# A helical minibinder against a Polymorphobacter glacialis DNA breaking-rejoining protein

The surface this binder covered was a face of β-strands, bordered by loops and a short helix, with hydrophobic, polar and charged side chains close together. It belongs to a DNA breaking-rejoining protein from Polymorphobacter glacialis, and the sequence used may be just one domain. Every structure and binding outcome here came from computation, with nothing measured.

Target: MRTGLPCYDPGYALAFTVAASLAIAPASARDPVHTERVEFARGTSSRIVRGAVRGLATKVHVIGAKAGQTLAVAFRSSNSANHFNVTAPGVDEAMFDGTTGGNSFSGEMPTSGDYKISVFLLPSAARRNETGNYTISVGLR

Starting binder: MKEELKEKFKDPEVRKIFEEGLEFFLKGEKEAFEGLDELQEKYPDNEDLVLYLYNKFIQTRINQ

Backbone model:
């Protein structure tokens, strides 16, 4: 969550501070977040990852990277409401928001650690219990 | 946060919509997703704000 803005200090700082303290039910009692690590075969720097999300579920694909490497992600899905984000290690805000940024990302990694590619459906498609069958092309150089 | 969203938060109505979204999240993740859909219907002129809230909820889920 962003800490206070110059233009929004007293009132808006209050609005942003609540989200970080929310209690979360156990994963089994809520729509699941499924996490898998992406491994590259020895001597390779790219991989195709396939998966599906249905309803309110979220899939997370974890990729270890070093600062200075370039991560490239190309995404396609059977469902136009299916999107992905990229999140840096230890950072709350996504470095790439696929709902506005589209189906491809290429960027230099600012820190070393585990990056997350999260895959999900927009709320109305999720509420209709739709499915997104997706393919992610991941390259790390 | 995008600069265009920063300017929108100067509007008291925008802050009210954001607070309503956070209240849904406090009730539970299922209610948050349902609430965001309701906010989109209720405030169609604020799609960028509703998408912003949705992204924040997704980010919270993956960092648990």
């Amino acid at each position: 969550m962003r800490t206070g803005l110059p233009c929004y200090d007293p009132g808006y700082a209050l609005a942003f501070t609540v989200a970080a303290s929310l209690a979360i039910a156990p994963a089994s009692a809520r729509d699941p977040v499924h996490t898998e690590r992406v491994e590259f075969a020895r001597g390779t720097s790219s991989r195709i990852v396939r998966g599906a999300v249905r309803g309110l579920a979220t899939k997370v694909h974890v990729i270890g990277a070093k600062a200075g490497q370039t991560l490239a992600v190309a995404f396609r899905s059977s469902n136009s409401a299916n999107h992905f984000n990229v999140t840096a290690p230890g950072v709350d805000e996504a470095m790439f928001d696929g709902t506005t940024g589209g189906n491809s990302f290429s960027g230099e990694m600012p820190t070393s650690g585990d990056y997350k590619i999260s895959v999900f459906l927009l709320p109305s498609a999720a509420r209709r219990n739709e499915t997104g069958n997706y393919t992610i092309s991941v390259g790390l150089r | 946060m995008k600069e265009e969203l920063k300017e929108k938060f100067k509007d008291p109505e925008v802050r009210k919509i954001f607070e309503e979204g956070l209240e849904f999240f406090l009730k539970g993740e299922k209610e948050a997703f349902e609430g965001l859909d309701e906010l989109q219907e209720k405030y169609p002129d604020n799609e960028d704000l509703v998408l912003y809230l949705y992204n924040k909820f997704i980010q919270t889920r993956i960092n648990q």

In the starting model, binder helix 4 lay along the strands, helix 3 met the target's short helix, and helix 2 touched its N-terminal segment. Each mutant was made from, and compared with, the best design so far. All changes refer to the binder.

## Away from the contact surface

Mutant 1 combined p.Ile17Val and p.Gln40Lys, and predicted affinity fell. Neither binder residue, in helices 2 and 3 respectively, had held a steady target contact. The mutant could not be placed reliably on the target, and the contacts do not explain why. The starting design stayed.

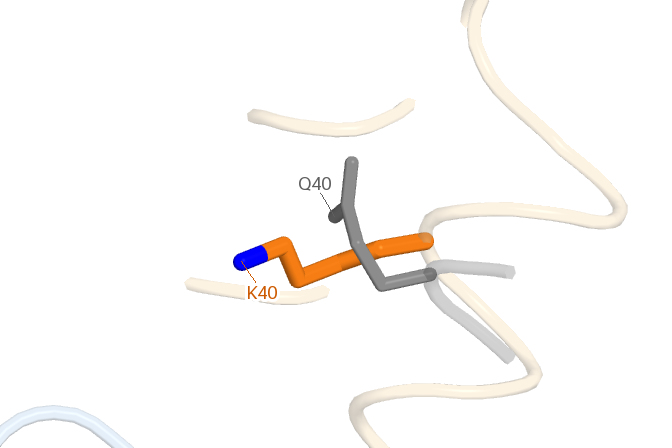
Close-up of p.Gln40Lys, with no target residue near enough to draw; in the close-ups, old side chains are gray, new ones orange and target residues blue. Each close-up shows one of several predicted models, with close polar atoms joined by dashes; some don't hold up in repeat predictions, and the text doesn't count them.

## The patch from target Phe120 to Arg127

With p.Lys30Phe and p.Tyr54Lys, mutant 2 was inferior by the score. Binder Lys30 in helix 3 had no lasting contact, but Tyr54 in helix 4 had rested against target Phe120, Leu121, Leu122 and Pro123, hydrogen bonding to the Leu121 backbone. No dependable pose emerged. Trading a broad ring for a flexible, charged chain on this hydrophobic patch is the likelier cause, though it was not tested alone.

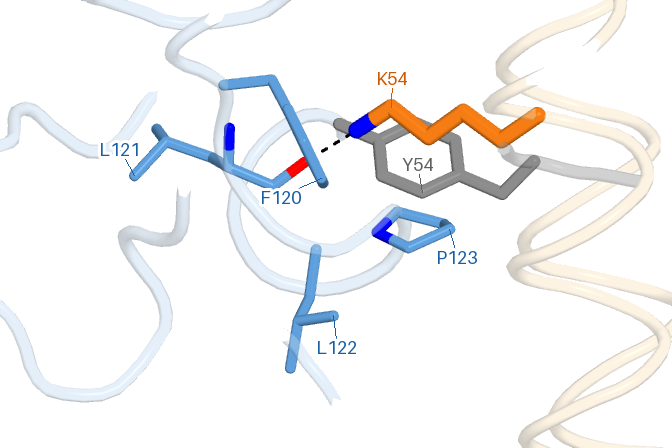
Close-up of p.Tyr54Lys with target Phe120, Leu121, Leu122 and Pro123.

Mutant 3, carrying p.Tyr54Phe and p.Ile58Arg, was predicted to be deleterious, and its placement was uncertain. Phenylalanine keeps the ring of binder Tyr54 but lacks the hydroxyl that presumably bonded to the target backbone. Arginine put a charge where binder Ile58, one turn along, had leaned on target Phe120. Either could have done the damage.

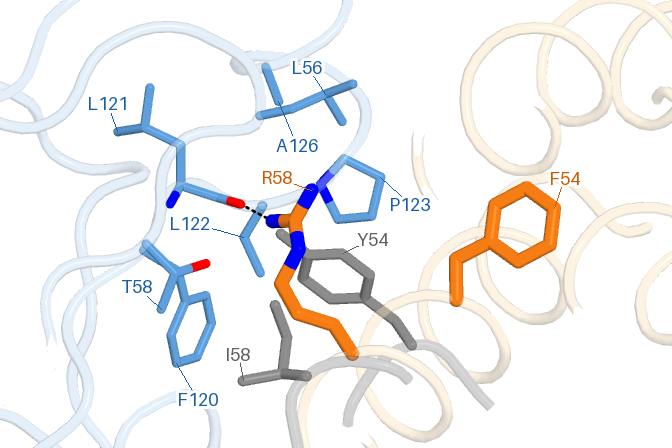
Close-up of p.Tyr54Phe and p.Ile58Arg, with target residues including Phe120, Leu121, Leu122 and Pro123.

Predicted affinity fell for mutant 4, p.Lys6Arg with p.Asp37Glu. Binder Lys6 in helix 1 had no steady partner, while Asp37 in helix 3 had touched target Ser124 and formed a salt bridge with Arg127. Both charges were conserved, yet no trustworthy pose remained. Glutamate's extra methylene may have misaligned the bridge.

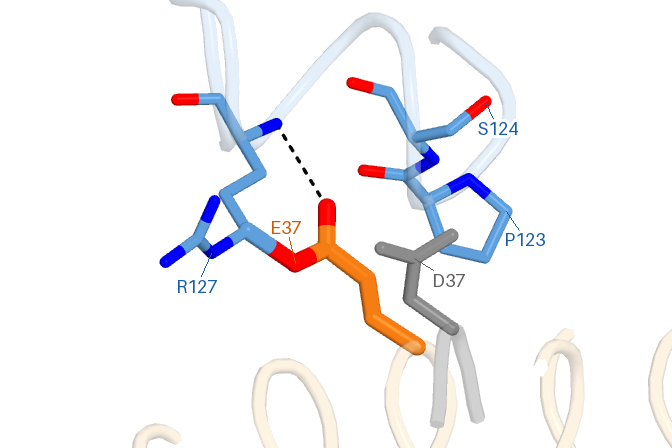
Close-up of p.Asp37Glu with target Pro123, Ser124 and Arg127.

## The rim of the interface

The charge reversals p.Glu7Lys and p.Glu47Lys made mutant 5 inferior by the score, with no well-defined binding position. Neither binder glutamate, in helices 1 and 4, had consistently touched the target. Two reversals shift net charge considerably, but no lost contact accounts for the result.

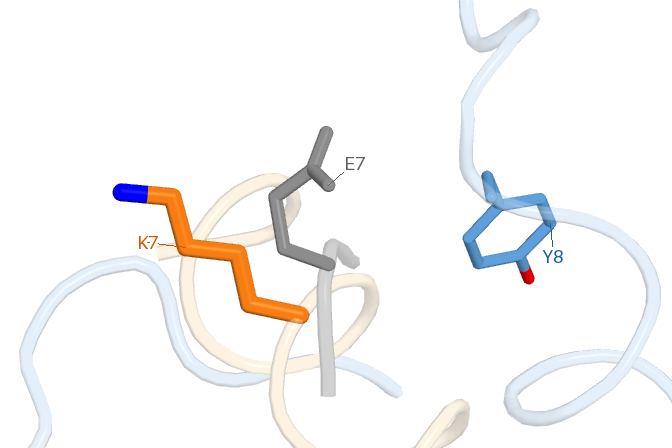
Close-up of p.Glu7Lys with target Tyr8.

Mutant 6 paired p.Lys2Gln with p.Glu34Asn and was predicted to be deleterious. Binder Lys2 in helix 1 had no regular contact, whereas Glu34 in helix 3 had lain against target Arg127. The new complex was too uncertain to interpret, though a shorter, neutral asparagine would plausibly complement that arginine less well.

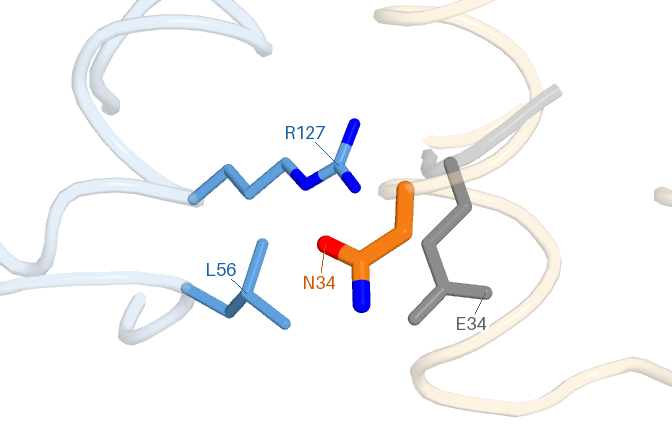
Close-up of p.Glu34Asn with target Leu56 and Arg127.

For p.Leu26Phe plus p.Asn63Ile, mutant 7, predicted affinity fell. Binder Leu26 in helix 2 had touched target Val18, and Asn63 at the end of helix 4 had hydrogen bonded to target Lys116. Phenylalanine adds bulk and isoleucine has no side-chain hydrogen bonding groups, but without a credible pose the two effects could not be separated.

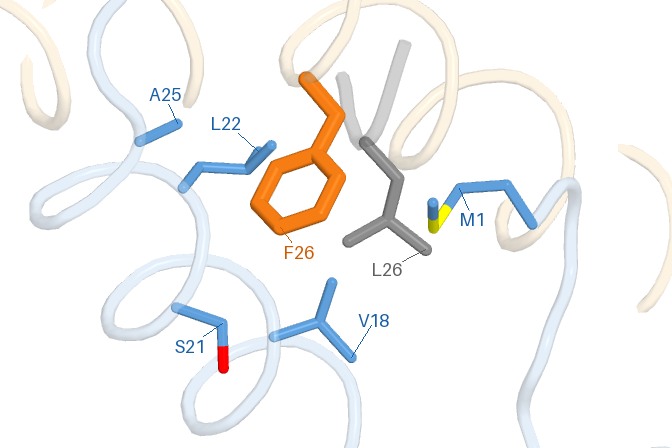
Close-up of p.Leu26Phe, with target residues including Val18, Ser21 and Leu22.

## Helix 4 along the strands

Mutant 8, with p.Glu34Ala and p.Ile62Leu, was inferior by the score and did not dock convincingly. Alanine removed most of the binder side chain that had met target Arg127. Binder Ile62 had sat on target Val60 and Ser118, with a backbone hydrogen bond to Lys116. Leucine is similarly hydrophobic but branches farther out, so shape may have mattered, or the loss at binder position 34 may have been enough.

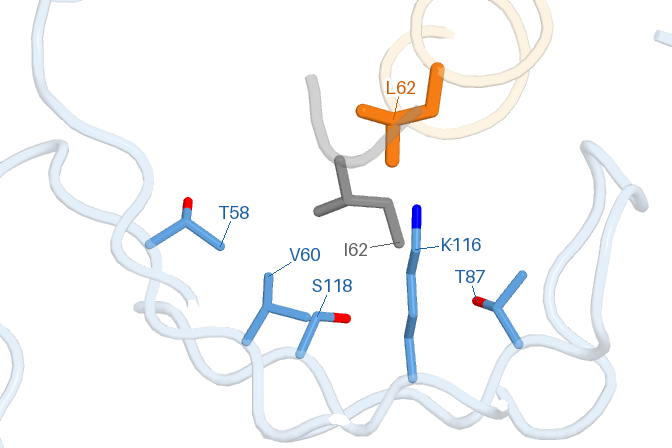
Close-up of p.Ile62Leu laid onto the earlier design's pose, with target Thr58, Val60, Thr87, Lys116 and Ser118.

Together, p.Asn55Tyr and p.Lys56Phe were predicted to be deleterious in mutant 9. Binder Asn55 had hydrogen bonded to target Asn85 and Asp97, and binder Lys56 had formed a salt bridge with target Glu93. The model found no firm placement. Two bulky rings probably suited this polar, acidic edge less than an amide and an amine.

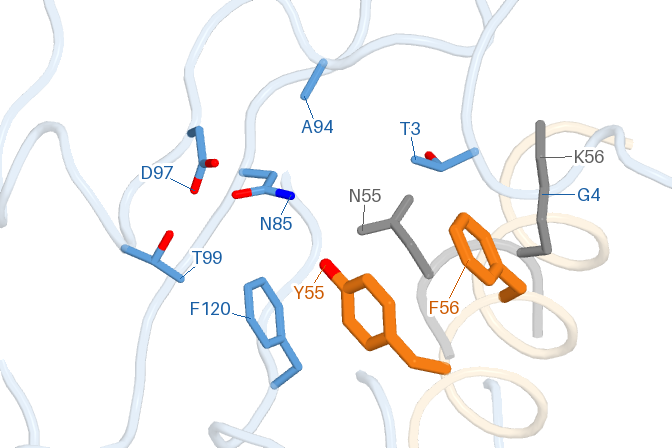
Close-up of p.Asn55Tyr and p.Lys56Phe, with target residues including Asn85, Ala94 and Asp97.

Predicted affinity fell when mutant 10 introduced p.Lys2Arg and p.Arg61Tyr. Binder Lys2 had no steady contact, but Arg61 had reached across target Val33, hydrogen bonding to Thr58 and the backbones of Asp31 and Leu56. The pose became unreliable, perhaps because a rigid ring could not follow the path of a long, flexible chain.

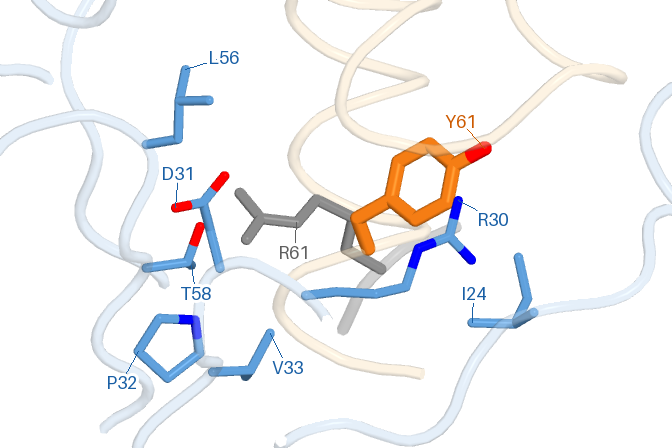
Close-up of p.Arg61Tyr laid onto the earlier design's pose, with target residues including Asp31, Val33, Leu56 and Thr58.

Mutant 11 brought together p.Lys8Glu, p.Gln59Met and p.Ile62Phe, and was inferior by the score. Binder Lys8 in helix 1 had been off the interface. Binder Gln59 had touched target Ala94 and hydrogen bonded to Asn85, Thr87 and the Asp92 backbone, a network methionine cannot reproduce. Phenylalanine may also have crowded target Val60, although no clear pose was available to check. The starting sequence was still the best design so far.

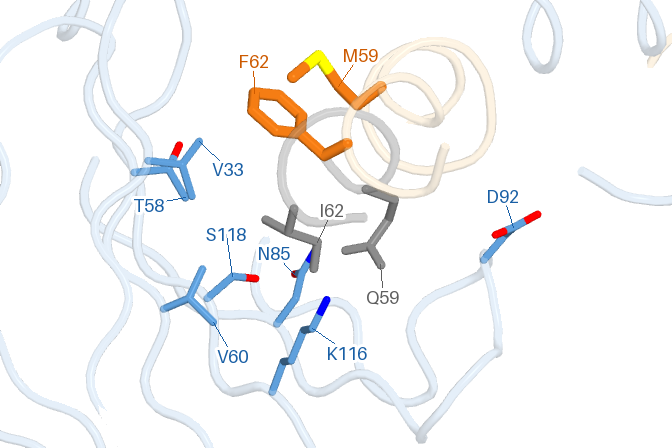
Close-up of p.Ile62Phe and p.Gln59Met laid onto the earlier design's pose, with target residues including Val60, Asn85, Asp92 and Ser118.

## Helices 2 and 3 behind the interface

With p.Phe24Ala and p.Gln40Lys in mutant 12, predicted affinity rose sharply. Neither binder position had steady target contacts before or after, but the pose shifted. Binder Phe33 gained contacts with target Pro123, Ala126 and Arg127, while binder Phe25 left target Leu22 and binder Asn55 lost its bond to target Asp97.

Removing a large ring from helix 2 may have let the helices settle differently, seating helix 3 against the target's short helix. Since p.Gln40Lys had also been in mutant 1, p.Phe24Ala is the tempting explanation, but neither was tested alone. Both were carried forward.

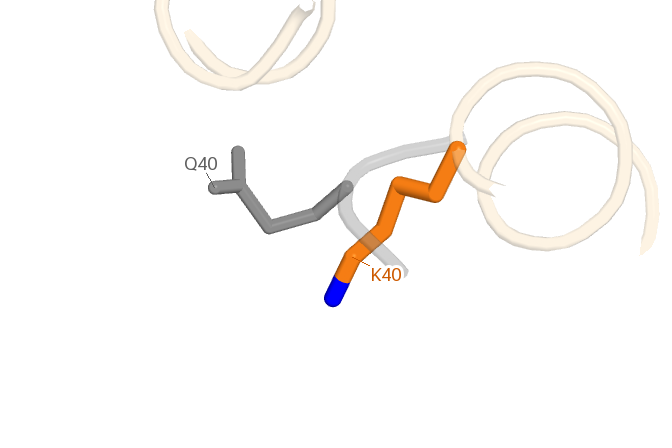
Close-up of p.Gln40Lys, with no target residue close enough to draw.

Mutant 13 added p.Glu23Lys and p.Glu47Lys and was predicted to be strongly deleterious, losing any well-defined pose. These binder glutamates, in helices 2 and 4, had no stable target partners, so contacts offer no explanation. As in mutant 5, p.Glu47Lys came with a second reversal, leaving both that position and overall charge as suspects. Neither change was kept.

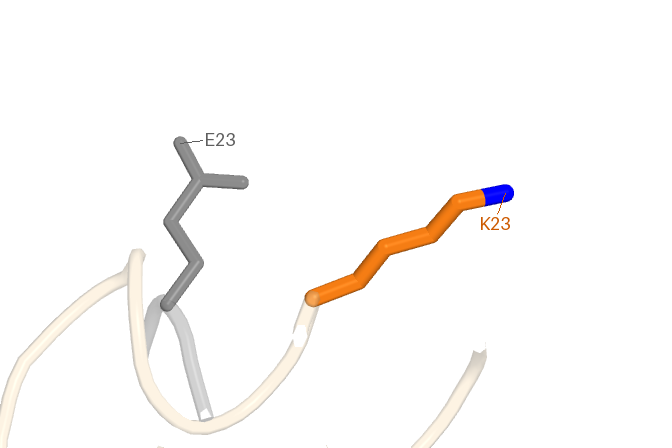
Close-up of p.Glu23Lys laid onto the earlier design's pose, with no target residue in range.

## Helix 4 and its supporting positions

The pair p.Lys2Arg and p.Arg61Met, mutant 14, was predicted to be roughly neutral. In the best design so far, binder Lys2 had a salt bridge with target Glu93; arginine paired with target Asp97 instead. Binder Met61 kept the contacts Arg61 now made with target Pro32 and Val33, and rested on Thr58, but lost the hydrogen bonds to Thr58 and the Leu56 backbone. Binder Ile62 also lost a contact with target Thr87.

This suggests that a long, flexible chain can do much of the work at binder position 61, consistent with the tyrosine result, although that came on a different background. The changes were not adopted.

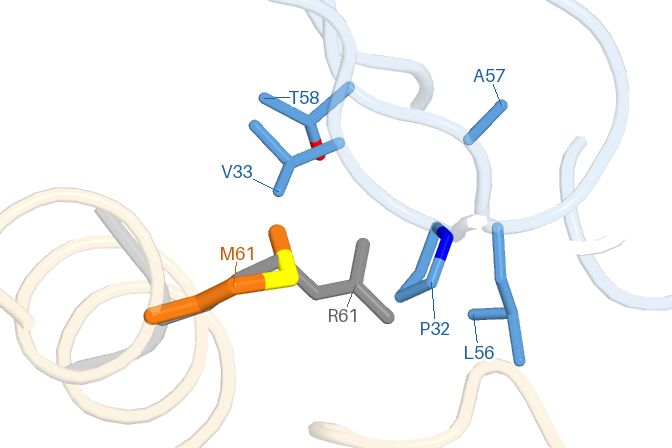
Close-up of p.Arg61Met with target Pro32, Val33, Leu56, Ala57 and Thr58.

Mutant 15, p.Gly35Ala with p.Asn46Asp, was superior by the score, and both changes were kept. Neither binder position engaged the target before or after. Alanine favors a helix more than glycine does, so it may have steadied helix 3, while aspartate in the loop before helix 4 may have stabilized that helix's start. Both are inferences from general chemistry.

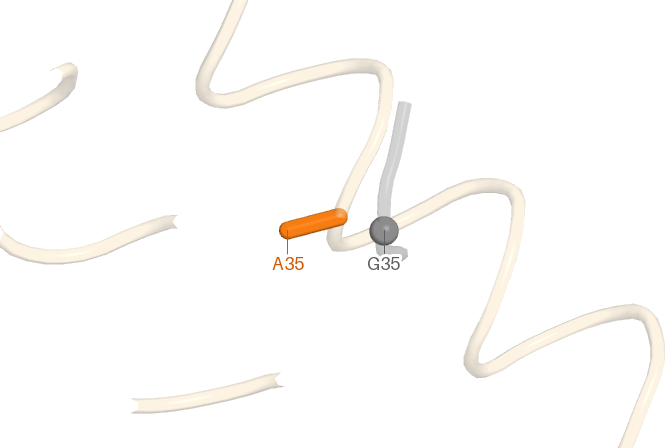
Close-up of p.Gly35Ala, with no target residue nearby to draw.

Predicted affinity rose with p.Glu7Lys, p.Ile17Val and p.Ile58Leu in mutant 16, and all three were retained. Binder positions 7 and 17 stayed off the interface, and Leu58 covered target Phe120 as isoleucine had. Binder Tyr54 gained contact with target Leu56, Ile62 with target Thr58, and Asn63 a hydrogen bond to target Asp92. Meanwhile binder Phe25 left target Leu56, and binder Phe33 and Leu36 left target Pro123.

Leucine's different branching may have seated helix 4 better, but its effect was not isolated. Both p.Glu7Lys and p.Ile17Val had appeared in inferior mutants, so a losing combination need not condemn each member.

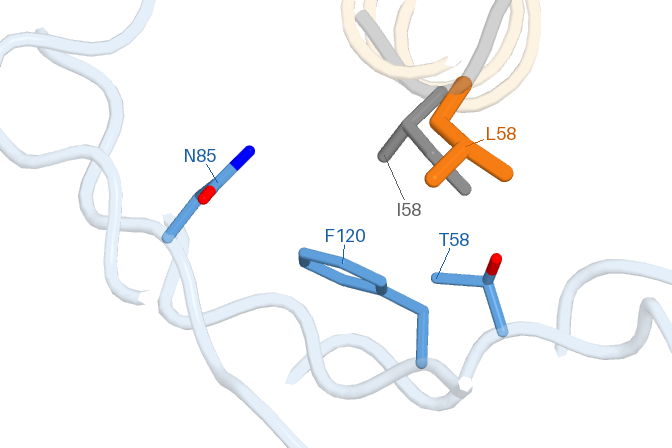
Close-up of p.Ile58Leu with target Thr58, Asn85 and Phe120.

## The interface as a whole

Mutant 16 was the best design overall, far superior to the start by the score and with a confidently predicted interface. It carried p.Glu7Lys, p.Ile17Val, p.Phe24Ala, p.Gly35Ala, p.Gln40Lys, p.Asn46Asp and p.Ile58Leu.

Final binder: MKEELKKKFKDPEVRKVFEEGLEAFLKGEKEAFEALDELKEKYPDDEDLVLYLYNKFLQTRINQ

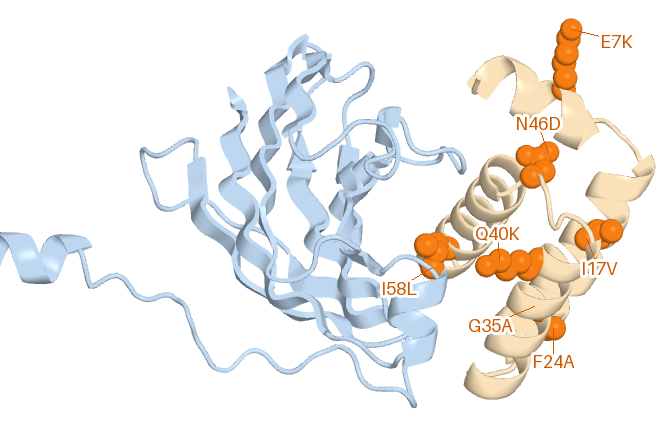
The whole final complex, with the target pale blue, the binder pale orange and side chains that differ from the start as orange spheres.

The predictions favored hydrophobic cover for target Leu56, Phe120, Leu122, Pro123 and Ala126, supplied by binder Phe33, Leu51, Tyr54 and Leu58, with Tyr54 also bonding to the target Leu121 backbone. Binder Ile62 provided an aliphatic fit over target Thr58 and Val60. At binder position 61, a long, flexible arginine or methionine suited target Pro32 and Val33.

Around this core, the models favored amides at binder positions 55, 59 and 63, collectively bonding to target Asn85, Thr87, Asp92 and Lys116. Salt bridges joined binder Asp37 to target Arg127 and binder Lys6 to target Glu93.

With the caveat that changes always came in groups, the predictions argued against charges on the Phe120 patch, hydrophobic replacements for those amides, rings at binder positions 61 and 62, shortening binder Glu34, and paired glutamate-to-lysine reversals. They favored preserving the contact chemistry while tuning the helices behind it.